The target is tubulin-specific chaperone A from Hymenoscyphus, a protein that assists the folding of β-tubulin. The site considered here lies across several of its helices, and the binder is a 65-residue miniprotein.

Target sequence: MSTPSSTPASQSTNTQTPLQIAEAKMKAAGSKQLEIRYRNWVLAQPKLNEVRQDMKDIYEHMRPLITKYNKAVDEKDEAIAKEAGKEIYHLELHLDHLNQLVNESIPEQNWKEEYDADQEILNAFEEMSALKESST

Starting binder: MSEAVRRAKYFVYVPDDYGEEELLEIVERYFPKMSPDERKEFIRIVSRTNPDLAFEILSKFVSRL

A model of the two together, with the target as the first chain:
């Protein structure tokens, strides 16, 4: 019996493997993150509505630059990719400022919860990766 | 910052459904080649704007490891 599964491996009982447990943890962390992000988004709506047009203008300007950047990378045109990337970076600075105004419109603890939820997903992903690597 | 992480960051700035198929194509091509730190940054960036997509990427990629 040198193979991992010389008998039928359909053990669909209530017992979960370590990988199944880690996957369930990641899905639970994902659902929690979505709830937290939605709640924060609702709370931030007054400020978001205030900056909405400015953000829309920034995204509209970014779109063709992102297309130009990706094309330049595909064609290995480093000069054009660098130049497009610099233009995007300046727009990112403006977007970051508007996002900071939005973030400051709700309690800091709400953003901390969002960050912690992100970390839970990353931790679950690392656990799954380690379990895959150690399955010998 | 790797090319794949930079491209993923730029797609995240499109807040609509636009770019979802392109992001998945980038993941299939580049995510296996990312370092552990780059994977964390990529997932964090996507999770900030499109948490459903980030979860979907992780679920699909784990099954292909």
């Amino acid at each position: 019996m040198s193979t991992p599964s010389s008998t039928p491996a359909s053990q669909s009982t209530n017992t979960q493997t370590p990988l199944q447990i880690a996957e369930a943890k990641m899905k639970a962390a994902g659902s929690k993150q979505l709830e937290i992000r939605y709640r924060n988004w609702v709370l931030a709506q007054p400020k978001l509505n205030e900056v909405r047009q400015d953000m829309k203008d920034i995204y509209e300007h970014m779109r063709p630059l992102i297309t130009k950047y990706n094309k330049a990378v595909d064609e290995k045109d480093e000069a054009i990719a660098k130049e497009a990337g610099k233009e995007i970076y300046h727009l990112e600075l403006h977007l970051d400022h508007l996002n900071q105004l939005v973030n400051e419109s709700i309690p800091e603890q709400n953003w901390k919860e969002e960050y912690d939820a992100d970390q839970e997903i990353l931790n679950a992903f690392e656990e799954m990766s380690a379990l895959k690597e150690s399955s010998t | 910052m790797s090319e794949a992480v930079r491209r993923a960051k730029y797609f995240v700035y499109v807040p609509d459904d636009y770019g979802e198929e392109e992001l998945l194509e980038i993941v299939e091509r580049y995510f296996p080649k990312m370092s552990p730190d780059e994977r964390k940054e990529f997932i964090r960036i996507v999770s900030r704007t499109n948490p459903d997509l980030a979860f979907e990427i992780l679920s699909k990629f784990v099954s292909r490891l």

The site mixes nonpolar target residues, such as L34, I66 and F125, with charged ones, such as R37, D96 and E133. All structures and changes in binding described here are computed, and none has been measured. Each variant is compared with the working design, the best so far. At first this is the starting binder, which has no reliably modelled position on the target.

## Variant 1

V14→D + R44→N + S63→Y scores below the starting binder. The substitutions put a charge in a binder loop, remove one from helix 3 and add an aromatic ring to helix 4. Neither design docks convincingly, so contacts cannot explain the drop.

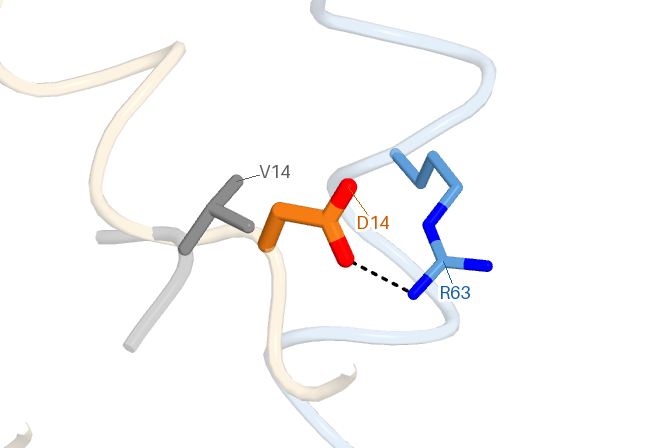
V14→D near target R63, with the old side chain in gray, the new one in orange and target residues in blue. Only one of the repeated predictions is pictured each time, with dashes for its possible hydrogen bonds; the text goes by what most predictions agree on, which may be fewer bonds.

## Variant 2

Y13→K + R48→T + L58→Q is predicted to be harmful. Binder helices 1 and 4 each trade a largely nonpolar side chain for a polar one, and helix 3 loses a charge. The placement remains uncertain, leaving the cause open.

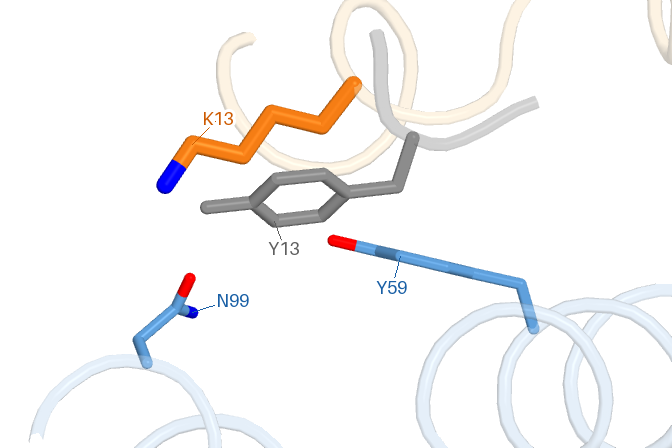
Y13→K with target Y59 and N99, the old binder overlaid on the new pose.

## Variant 3

With R6→D + R7→E + F55→Q, the binder scores below the start. Two charges in helix 1 are reversed and helix 4 loses a ring, but there is no dependable interface to interpret.

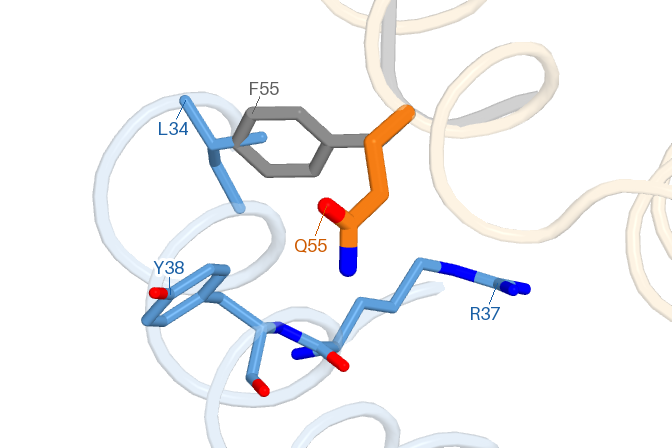
F55→Q with target L34, R37 and Y38, the old binder overlaid on the new pose.

## Variant 4

R6→L + P15→R is predicted to be harmful. It removes a positive charge from helix 1 and adds one in place of a rigid loop proline. The binder still finds no clear position.

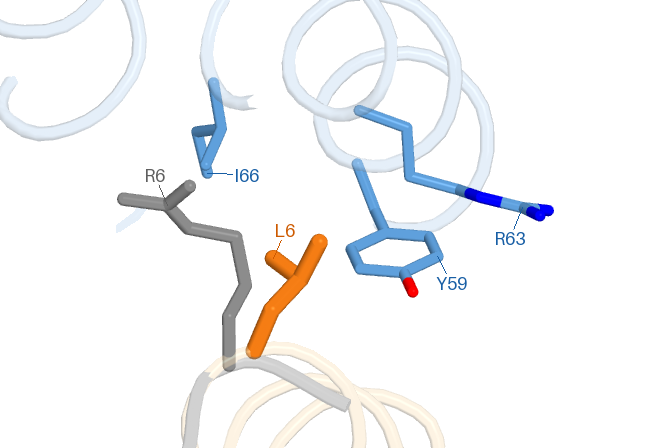
R6→L with target Y59, R63 and I66, the old binder overlaid on the new pose.

## Variant 5

K9→V + K40→E + L65→A scores below the starting sequence. Helices 1 and 3 become more negative and the last side chain shrinks, with no trustworthy contacts to show which matters.

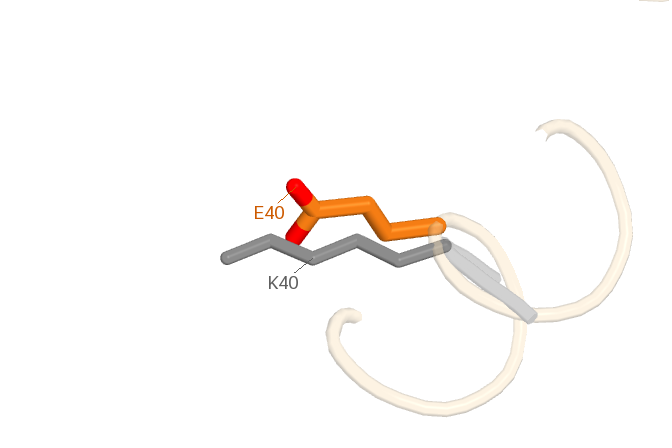
K40→E, the old binder overlaid on the new pose, with no target residue near enough to draw.

## Variant 6

For R6→S + F11→M + Y13→R, the predicted effect is harmful. Binder helix 1 loses two aromatic rings and its charges are rearranged. Docking stays unresolved, and the start remains the working design.

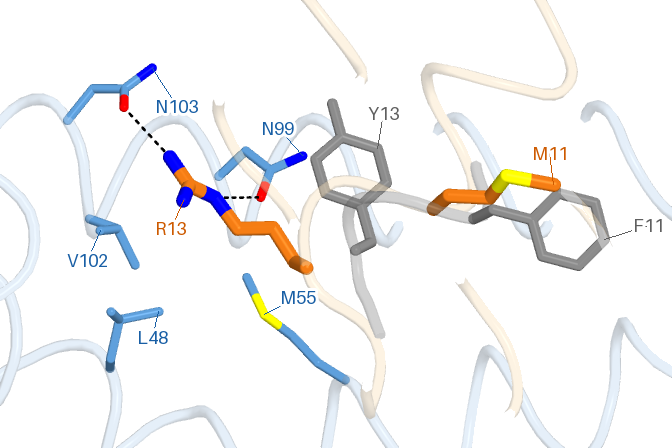
Y13→R and F11→M with target L48, M55, N99, V102 and N103, the old binder overlaid on the new pose.

## Variant 7

S47→Q + F55→L + L58→I scores far above the start, and a well-defined complex appears. On binder helix 3, Q47 hydrogen-bonds to target Q33 and to the backbone of target D118, while its own backbone bonds to target R37. On helix 4, L55 rests against target G30 and I121, and I58 against target M26 and F125.

Glutamine reaches farther than serine and can both donate and accept hydrogen bonds. Leucine may fit the helix surface at G30 better than a bulky ring. These are inferences, since the three arrive together. All are carried into the working design.

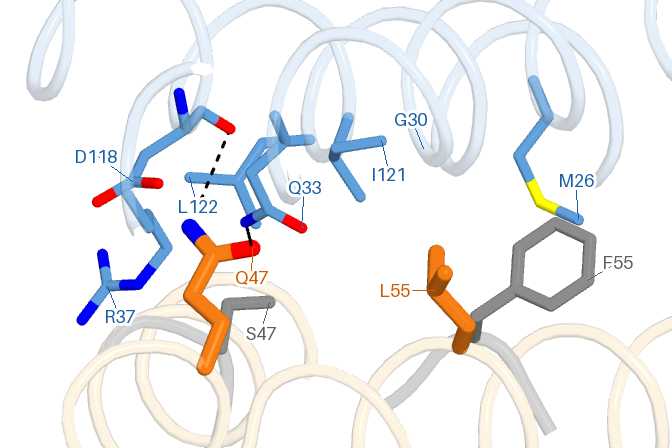
S47→Q and F55→L with target M26, G30, Q33, R37, D118, I121 and L122.

## Variant 8

R44→E + P51→K is predicted to be very harmful, and the defined pose disappears. In the working design, binder R44 lies against target L122, and binder P51 against target L34 and R37. Glutamate offers less hydrocarbon for packing than arginine, while lysine would bring a positive charge near R37. Either could be responsible.

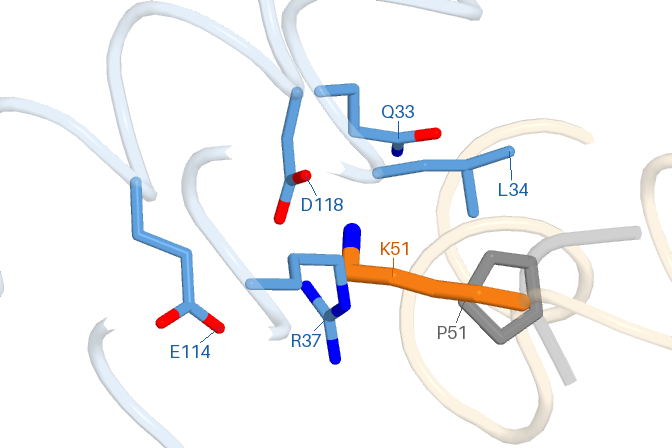
P51→K with target Q33, L34, R37, E114 and D118, the variant overlaid on the earlier design's pose.

## Variant 9

R7→T + R48→K scores far above the working design. Binder K48 keeps the backbone hydrogen bond to target R37 and adds a salt bridge to target D96. In helix 1, T7 makes no lasting contact, giving up arginine's hydrogen bond to target N70, packing on V73 and salt bridge to D74.

Elsewhere, binder R6 now meets target V73, and binder D52 and L55 meet target L34. Binder Y10 leaves target Y69, and binder D17 loses its salt bridge to target R63. The gain may come from the new charge pair or from this resettling. Both substitutions are kept.

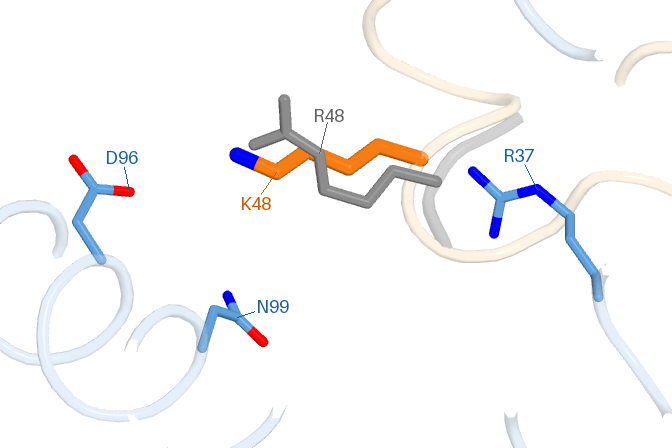
R48→K with target R37, D96 and N99.

## Variant 10

Y13→R + K40→R is predicted to be harmful. Binder Y13, in helix 1, packs against target Y59, M62, I66 and L95, whereas arginine touches only L95. In helix 3, R40 keeps lysine's contacts with target L122 and E126 and adds hydrogen bonds to N123 and the L122 backbone. Losing a ring from a nonpolar patch probably outweighs those additions.

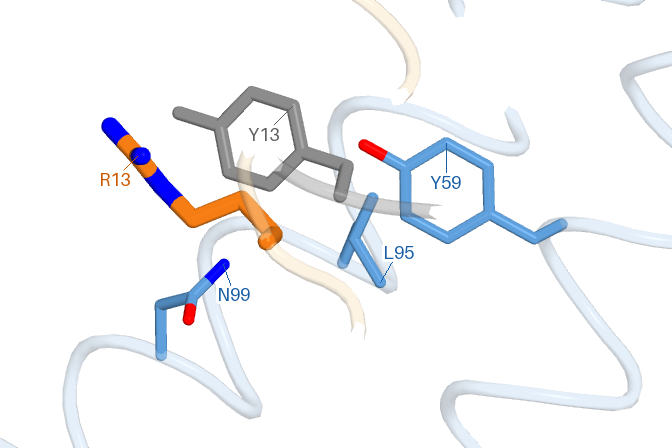
Y13→R with target Y59, L95 and N99, the old binder overlaid on the new pose.

## Variant 11

P36→R + L65→N scores below the working design. Binder P36, in helix 3, has no stable contact, but arginine reaches target F125, S129 and A130 and forms salt bridges with E126 and E133. Meanwhile, binder R39 loses its own bridge to E133, binder I43 leaves target F125, and the terminal N65 only grazes target K132, where leucine packed. The new arginine may displace existing interactions as much as add to them.

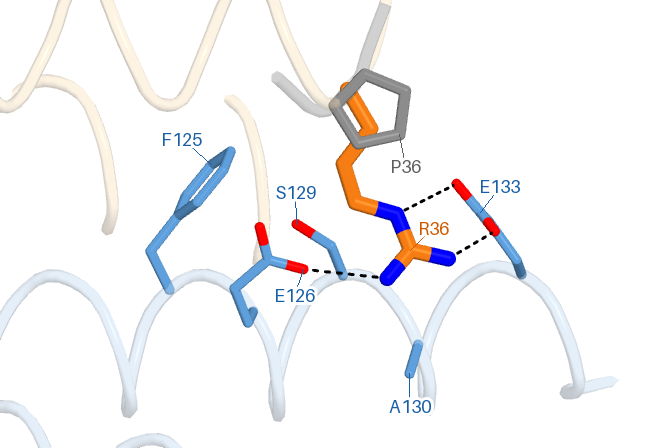
P36→R with target F125, E126, S129, A130 and E133.

## Variant 12

The prediction for V14→A + R39→Q + I43→L is strongly harmful, and the binder no longer docks reliably. Its loop residue V14 had covered target R63 and I66. On helix 3, R39 paired with target E133 and touched F125, while I43 lay against target L122 and F125. Reduced bulk, lost charge and altered branching could each contribute.

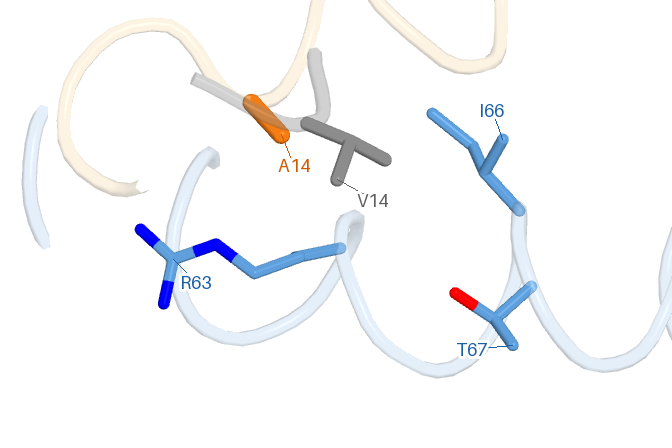
V14→A with target R63, I66 and T67.

## Variant 13

R39→Q + D52→P scores far below the working design. Binder Q39 still touches target F125 but loses the salt bridge to E133. Binder P52 touches target L34, as aspartate did. The missing charge pair is a plausible cause, though a second proline beside P51 might also strain the binder's helix 4.

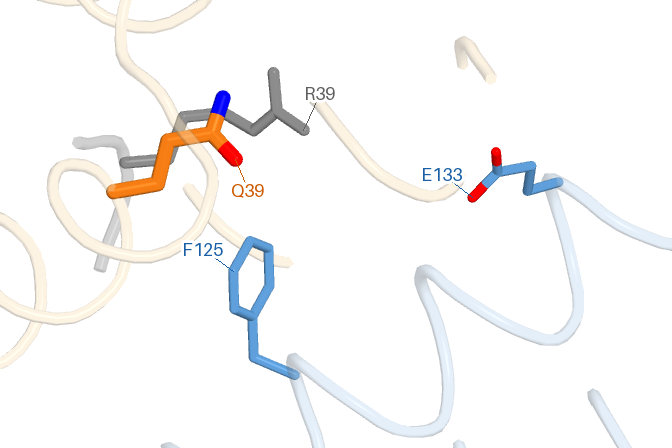
R39→Q with target F125 and E133.

## Variant 14

T7→R + P36→R + V62→I is predicted to be harmful. Binder R7 regains its links to target N70 and D74, and R36 pairs with target E133. On helix 4, I62 retains valine's contacts with target F125, M128 and K132 and adds packing on K132. Binder R6 loses target V73, and binder K40 no longer packs against target E126. The substituted residues all gain contacts, so the decline has no obvious explanation.

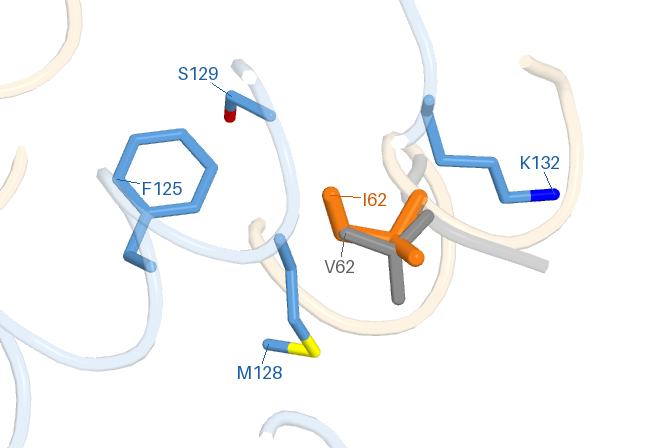
V62→I with target F125, M128, S129 and K132.

## Variant 15

T7→R + P36→R + I43→L scores far below the working design, and the binder shifts on the target. The arginines again reach target D74 and E133, but binder L43 keeps only target F125, losing L122. Variant 14 shares both arginines and falls less, which suggests that isoleucine's shape matters at 43, although the two also differ at binder position 62.

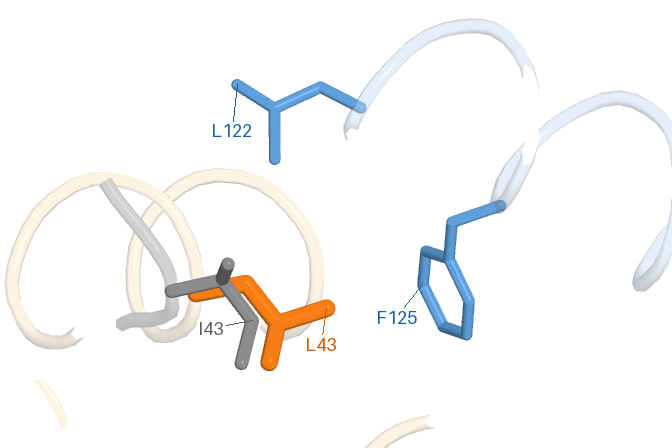
I43→L with target L122 and F125.

## Variant 16

Q47→K + F61→L is predicted to be very harmful, leaving no credible pose. Binder Q47 had linked target Q33, R37 and D118, and binder F61, in helix 4, lay against target F125. Lysine's side chain cannot accept hydrogen bonds, and leucine lacks the aromatic face. Their effects cannot be separated here.

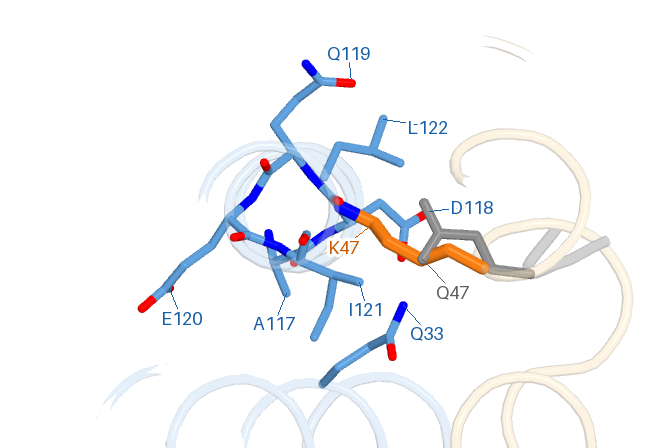
Q47→K with target Q33, A117, D118, Q119, E120, I121 and L122, the variant overlaid on the earlier design's pose.

## What the target wants

The best design overall is variant 9, which carries R7→T + S47→Q + R48→K + F55→L + L58→I. It scores far above the start and has a confidently modelled interface.

Final binder: MSEAVRTAKYFVYVPDDYGEEELLEIVERYFPKMSPDERKEFIRIVQKTNPDLALEIISKFVSRL

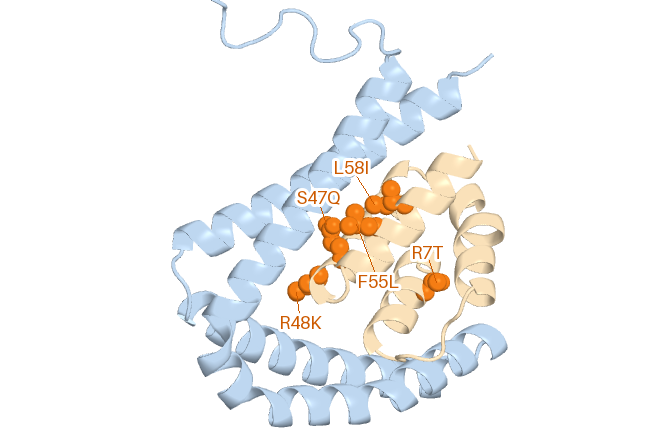
The final complex, with the target in pale blue, the binder in pale orange and side chains that differ from the start as orange spheres.

The predictions favor covering two nonpolar regions. Binder I43, L55, I58, F61 and V62 spread over the target surface around M26, I121, L122 and F125, with binder P51 beside target L34. Binder Y10, the ring of Y13 and the small, branched V14 cover the region around target I66.

Among polar positions, they favor glutamine at binder 47 for hydrogen bonding, lysine at 48 facing target D96, and positive side chains at 9, 39 and 40 facing target E92, E133 and E126. Binder position 7 does well as threonine, without a lasting contact.

They disfavor combinations that put charge at binder 13 or 51, change the charge at 39, 44 or 47, swap I43 for leucine, or add arginine at 36, even when new salt bridges form. Because every variant changes several residues, these preferences remain inferences about individual positions.